# Side-chain replacements in a nanobody against a bacterial DUF4177 domain-containing protein

Target sequence: MHDICVPIPHFKDNEIAEVEIKIGDKRSSFNFRVESFSWEFSDSDFSEVPIEQKIAHLRNNIESYDKGWELVQIFTPPQGSKYIQVLFRQRKLKE

Starting nanobody (VHH): EVQLLESGGGLVQPGGSLRLSCAASGRTNGIFTMAWFRQAPGKERELVSEIYPLDYANYADSVKGRFTISRDNSKNTLYLQMNSLKPEDTAVYYCNAIEYFGRSSSRYWGQGTLVTVSS

Computed backbone of the complex, before any changes:
């Protein structure tokens, strides 16, 4: 059994990447999107927010996200980034 | 939108206690920070205390050890327990929430509840 990894090409916020995987006669289709959530919280009145609070907020955002989308990856934010990005996947249903 | 409604203010003698409540309603799932502010007559509004998702709390130096912020997530209600009240604590107390939703943030205020500490 062999696995392959193919990078998803860069795409813009608010875009959905459609991916079809064909192995023999079997096809699987997915939608991918990236969500951006707040990470810096500069609107707070106190100067620093402990990292545990930021992680809790991120978890709440992910857990409350549309259940039709599943978590794939959380991207490490660049130093000083205001946002943290999360990759979601949705299996396309045939009608 | 988030709506905030304070209650629990009143007249109390020095050394007394009050518990303020703030009921949050509407779209509350993006609220990151809730806080109490106060404004005394002739003064600017000042931060009293704030609370974060894991109940981490900060307090102004003037109220540390006397006031306790807390919340009940099942009721979407924020509390401020005020003990050992002083005349200097006389003010209108305001509930505040900061919502972070996606890339956006919004700050919401209640209408305030008056606390008077006097003999």
């Amino acid at each position: 059994m062999h696995d392959i990894c193919v990078p998803i090409p860069h795409f813009k916020d608010n875009e959905i990447a459609e991916v079809e995987i064909k192995i023999g006669d079997k096809r699987s289709s997915f939608n991918f999107r990236v969500e951006s959530f707040s990470w810096e919280f500069s609107d707070s009145d106190f100067s620093e927010v402990p990292i545990e609070q930021k992680i809790a907020h991120l978890r709440n955002n992910i857990e409350s996200y549309d259940k039709g989308w599943e978590l794939v990856q959380i991207f490490t934010p660049p130093q000083g980034s205001k946002y943290i990005q999360v990759l979601f996947r949705q299996r396309k249903l045939k009608e | 939108e988030v709506q905030l409604l304070e209650s629990g203010g009143g007249l109390v003698q020095p050394g007394g206690s009050l518990r303020l409540s703030c009921a949050a309603s509407g779209r509350t799932n993006g609220i990151f920070t809730m806080a109490w502010f106060r404004q005394a007559p002739g003064k600017e509004r000042e931060l009293v205390s704030e609370i974060y998702p894991l109940d981490y709390a900060n307090y102004a130096d003037s109220v540390k050890g006397r006031f306790t912020i807390s919340r009940d997530n099942s009721k979407n209600t924020l509390y401020l327990q005020m003990n050992s009240l002083k005349p200097e604590d006389t003010a209108v107390y305001y509930c505040n929430a900061i919502e972070y939703f996606g890339r956006s943030s919004s700050r919401y205020w209640g209408q305030g509840t008056l606390v008077t500490v006097s003999s």

The site on this DUF4177 protein had three parts. Target helix residues E52, Q53, A56, H57 and N60 faced the nanobody's CDR1 and CDR2. A target loop carrying F41, D43, D45 and F46 met all three CDRs and the framework. Target strand residues S36 and S38 met CDR3.

Structures and outcomes were all computed, not measured, with each replacement's effect inferred from the predicted interface. Each step was built on the best design so far, called the reference, and compared with it. Replacements are always in the nanobody, numbered sequentially rather than by an antibody scheme.

## CDR3 and CDR2 around the target helix

The first step, Y100→L in CDR3, left computed binding about level. Leucine kept the tyrosine's contacts with target S38 and F41, and added packing and a backbone hydrogen bond with H57. Nanobody F32 lost touch with target Q53. The aromatic ring seemed dispensable here, but the reference was unchanged.

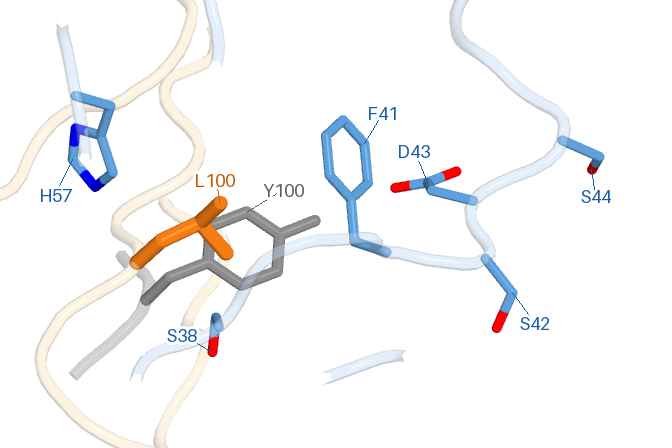
Y100→L near target S38, F41 and H57, with the old side chain gray, the new one orange and target residues blue. Only one of the repeated predictions is pictured each time, with dashes for its possible hydrogen bonds; a bond that most other predictions lack is treated as absent in the text.

With L54→Q + Y100→L, the modelled interface deteriorated, and the complex could not be placed reliably. L54 in CDR2 had rested against target E52, Q53 and A56. Since Y100→L alone was neutral, the likely cause was putting a polar amide where leucine had covered the helix surface.

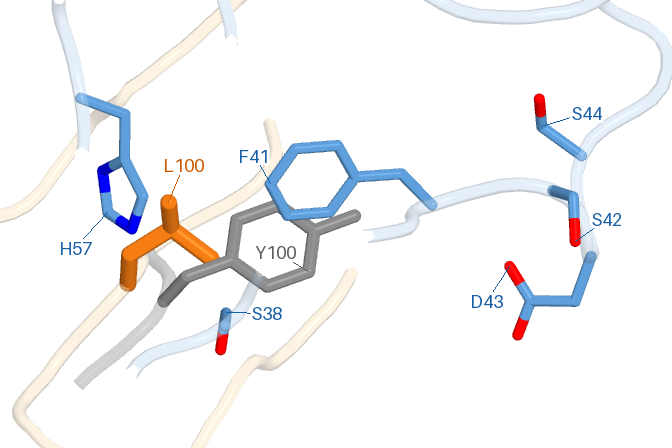
Y100→L, one replacement of the pair, near target S38, F41 and H57.

Y56→A in CDR2 made little difference in silico. The tyrosine had lain against target P50 and Q53, whereas alanine only grazed Q53. New hydrogen bonds, from nanobody E50 to the target D45 backbone and from the R103 backbone to target Y83, may have compensated.

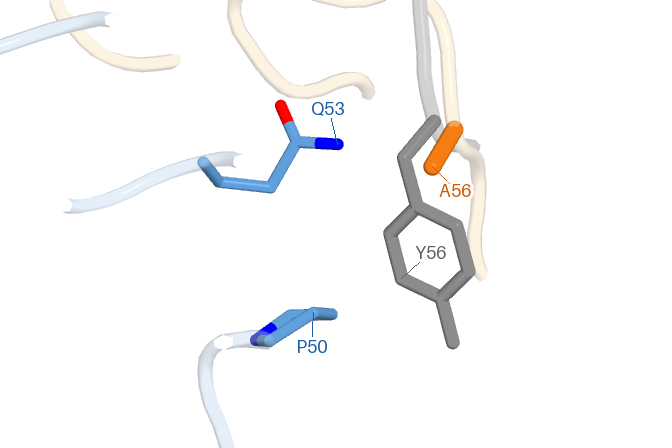
Y56→A beside target P50 and Q53.

Computed binding also held steady after P53→H in CDR2. Proline had touched only target Q53, while histidine reached A56 and hydrogen-bonded to H57 and N60. Its nanobody neighbours gave up contacts, however: Y52 with target V49, and L54 with E52 and Q53. This looked like an even trade.

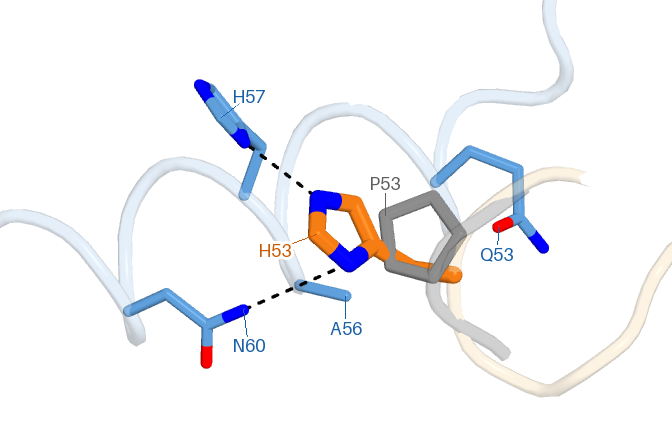
P53→H among target Q53, A56, H57 and N60.

Y56→F performed about as well as the reference in silico. Without the hydroxyl, the ring still met target P50 but no longer Q53, a contact that apparently mattered little.

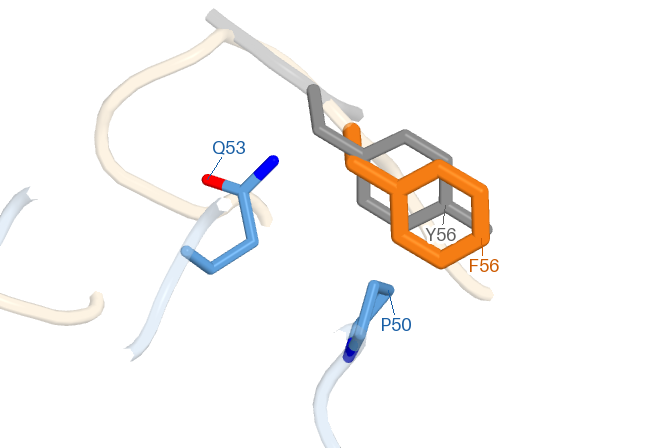
Y56→F next to target P50 and Q53.

For Y56→K, predicted binding was again roughly unchanged. The pose was too uncertain to show what lysine did in place of the ring on target P50 and Q53, so this was weaker evidence of tolerance. The starting design remained the reference.

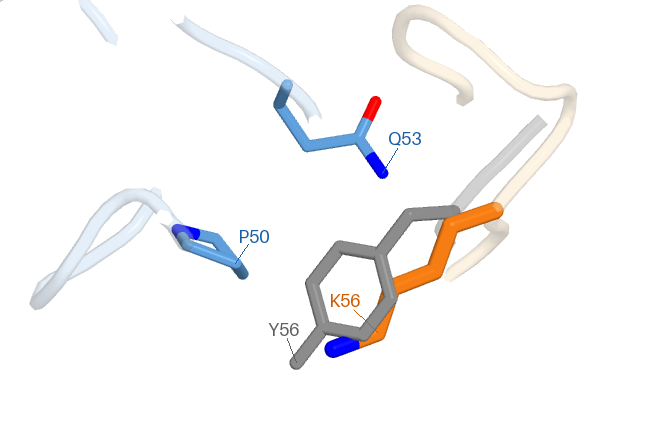
Y56→K with target P50 and Q53.

## CDR1 on the helix and CDR3 on the strand

G30→N in CDR1 improved the modelled interface greatly. Glycine had merely brushed target H57, but the asparagine amide, which can both donate and accept hydrogen bonds, engaged target N61 and S64. CDR3 joined in: the Y100 backbone bonded to target H57 and N61, and F101 settled against N61. One small polar side chain thus seemed to anchor two loops on the helix. This design became the reference.

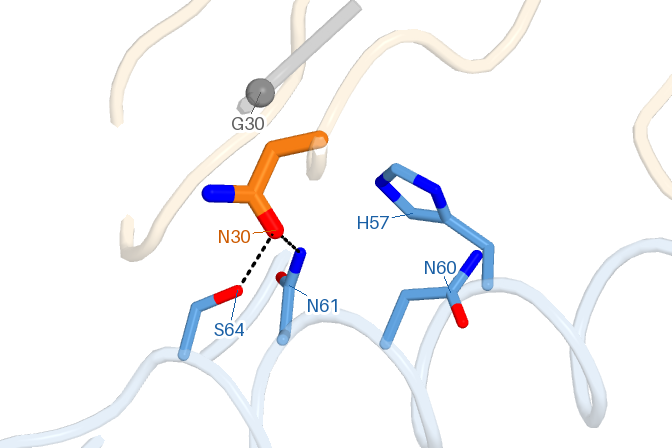
G30→N facing target H57, N60, N61 and S64.

Computed binding went up with G102→L in CDR3. Glycine had held target S38 through backbone hydrogen bonds alone. Leucine preserved those and added packing against target E35, F37 and Y65, probably covering a largely nonpolar patch that glycine had left open. It was carried forward alongside N30.

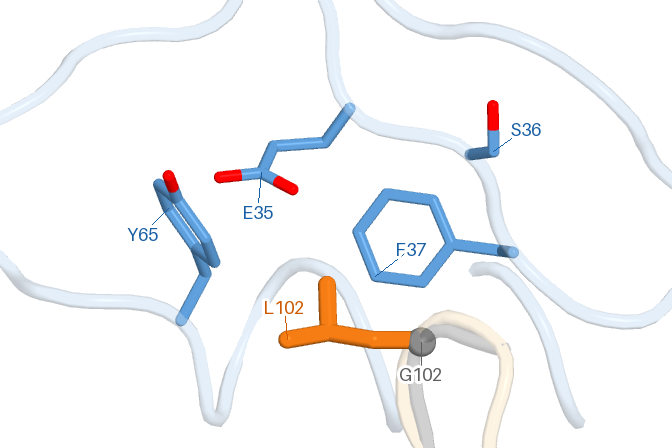
G102→L near target E35, S36, F37 and Y65.

## Along the helix face

The L54→W design was predicted to bind far more weakly. Leucine's packing on target E52, Q53 and A56 and its backbone bond to Q53 gave way to glancing contacts with Q53, A56 and R59. Together with the glutamine result, this suggested that the position needed both a nonpolar side chain and a modest size.

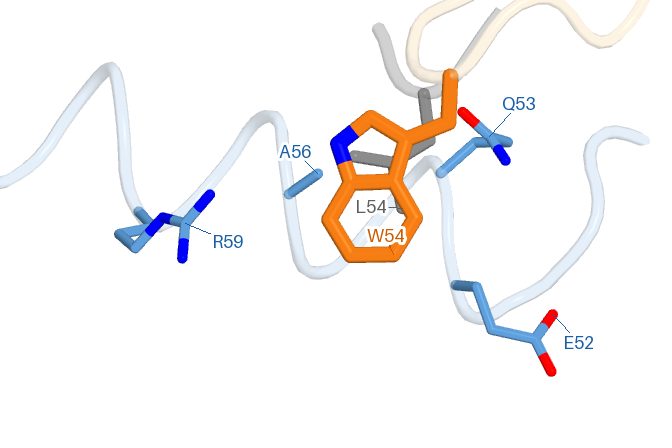
L54→W beside target E52, Q53, A56 and R59.

Y59→L + Y100→R underperformed in silico. Y59 in CDR2 had only skimmed target F46, and leucine made no lasting contact. R100 formed a salt bridge with target D43 and kept the contacts with F41, H57 and N61, but lost S38. The new charge pair did not rescue the design, and neither replacement could be blamed individually.

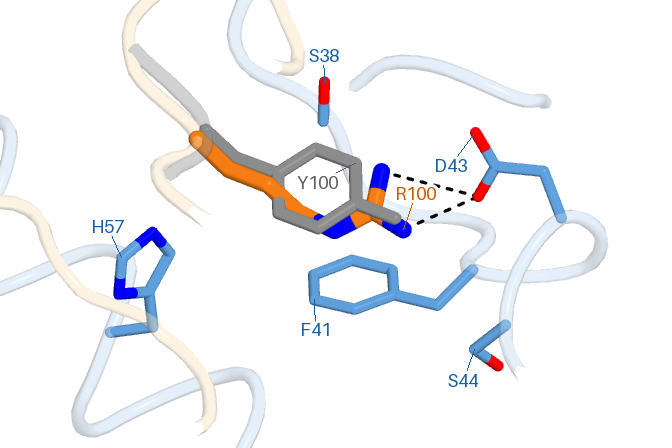
Y100→R near target S38, F41, D43 and H57.

N30→E sent computed binding down. Glutamate still hydrogen-bonded to target N61 and S64, but nanobody F101 lost its packing against S64 and Y65, and L102 also left Y65. The longer, charged side chain may have unsettled neighbouring CDR3. The reference kept N30.

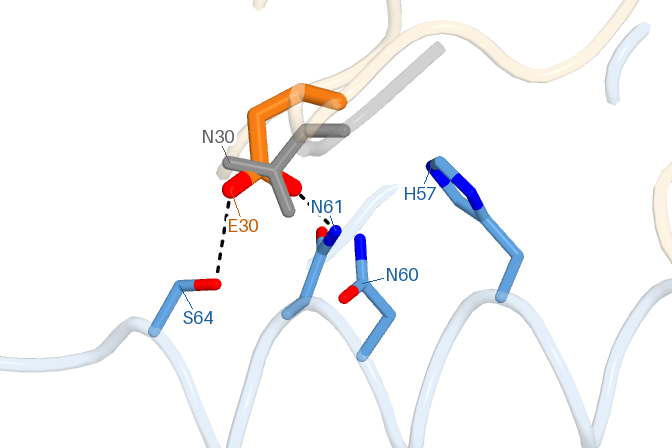
N30→E opposite target H57, N60, N61 and S64.

## The CDR3 tip and the F46 loop

After F101→I + R103→A, the modelled interface deteriorated sharply. F101 had spread over target N61, S64 and Y65, while isoleucine hardly reached N61. Alanine stayed against target S36 and Y83 and made a backbone bond with S36, but could not form arginine's salt bridge with D13. Nanobody N30 also lost both its hydrogen bonds. Either replacement, or both, could have been responsible.

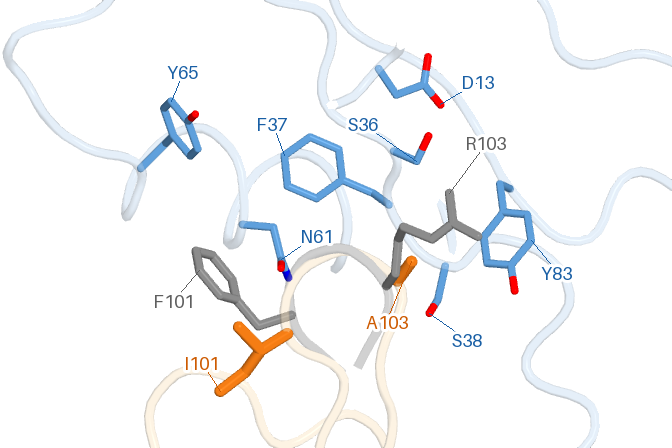
F101→I + R103→A near target D13, S36, N61, Y65 and Y83.

L102→P lowered computed binding steeply. Proline still touched target E35 and F37, but lost Y65 and the backbone bonds to S38. Proline has no backbone NH to donate and restricts the chain's shape, which probably broke the pairing with the strand. Nanobody N30 again let go of target N61 and S64.

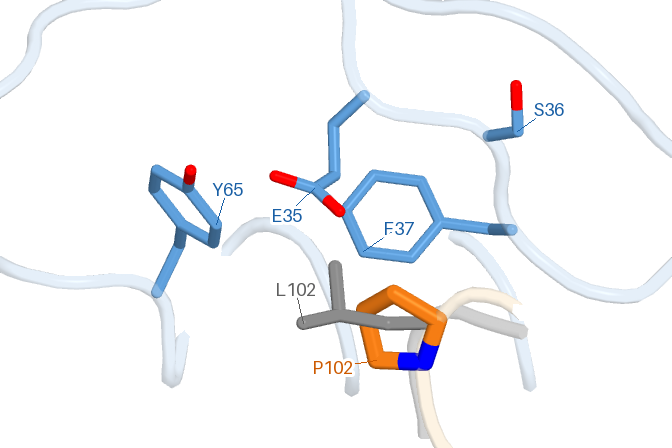
L102→P against target E35, S36, F37 and Y65.

T33→V + F101→Y outperformed the reference in silico. In CDR1, threonine had scarcely met target S44, whereas valine, similar in shape but nonpolar, packed against F46. Nanobody A35 and F37 also closed on F46, although N58 stopped packing there. Y101 stayed on target N61 and exchanged packing against S64 and Y65 for a hydrogen bond to the S64 backbone. Either change might explain the gain, and both entered the reference.

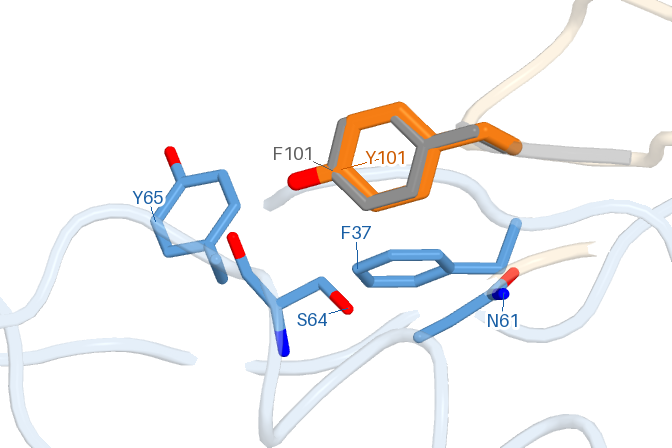
F101→Y near target F37, N61, S64 and Y65.

## The CDR2 edge and the strand pairing

D55→S in CDR2 had no clear effect on predicted binding. Both side chains only grazed target Q53, so the charge probably mattered little. Nanobody F32 picked up a contact with Q53, but the reference stayed as it was.

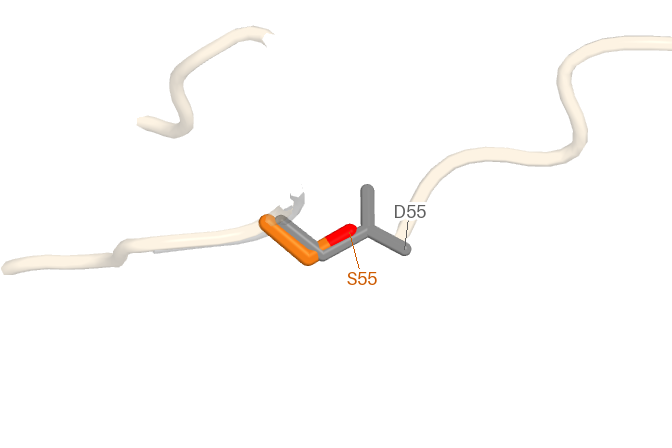
D55→S, with no target residue close enough to be drawn.

L102→P, now in the design carrying V33 and Y101, was predicted to bind much more weakly. No dependable pose emerged to compare with leucine's hold on target E35, F37, Y65 and S38. The result was consistent with the earlier loss of backbone pairing.

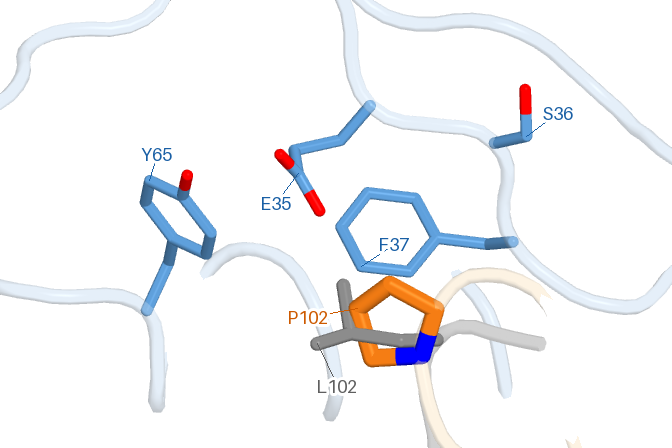
L102→P in the V33 and Y101 background, near target E35, S36, F37 and Y65.

## What the target wants

The best design carried G30→N + T33→V + F101→Y + G102→L. It had a confidently modelled interface and was predicted to bind far more tightly than the starting nanobody.

Final sequence: EVQLLESGGGLVQPGGSLRLSCAASGRTNNIFVMAWFRQAPGKERELVSEIYPLDYANYADSVKGRFTISRDNSKNTLYLQMNSLKPEDTAVYYCNAIEYYLRSSSRYWGQGTLVTVSS

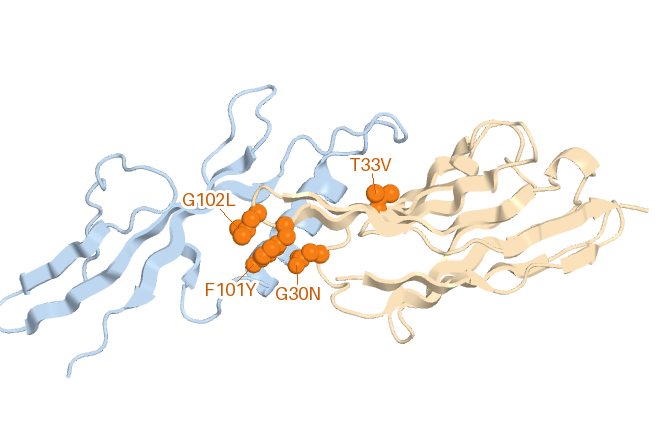
The final complex, with the target pale blue, the nanobody pale orange and side chains that differ from the start as orange spheres.

On the target helix, the predictions favor a short, neutral hydrogen-bonding side chain at nanobody position 30, where asparagine reached target N61 and S64. At 54, they favor leucine against target E52, Q53 and A56. Along the strand, they favor a hydrophobic residue at 102 that covers target F37 and Y65 while its backbone remains free to bond with S38.

Supported only by paired replacements are an aromatic residue at 101 beside target N61, arginine at 103 opposite D13, and valine at 33 against F46. In the final model, that target phenylalanine was also surrounded by nanobody A35, F37, L47 and I98. Positions 53, 55 and 56 tolerated the changes tried without gaining from them, as did position 100 with leucine.

The predictions argue against proline at 102, tryptophan and probably glutamine at 54, and glutamate at 30. They favor new contacts that leave the neighbouring ones intact.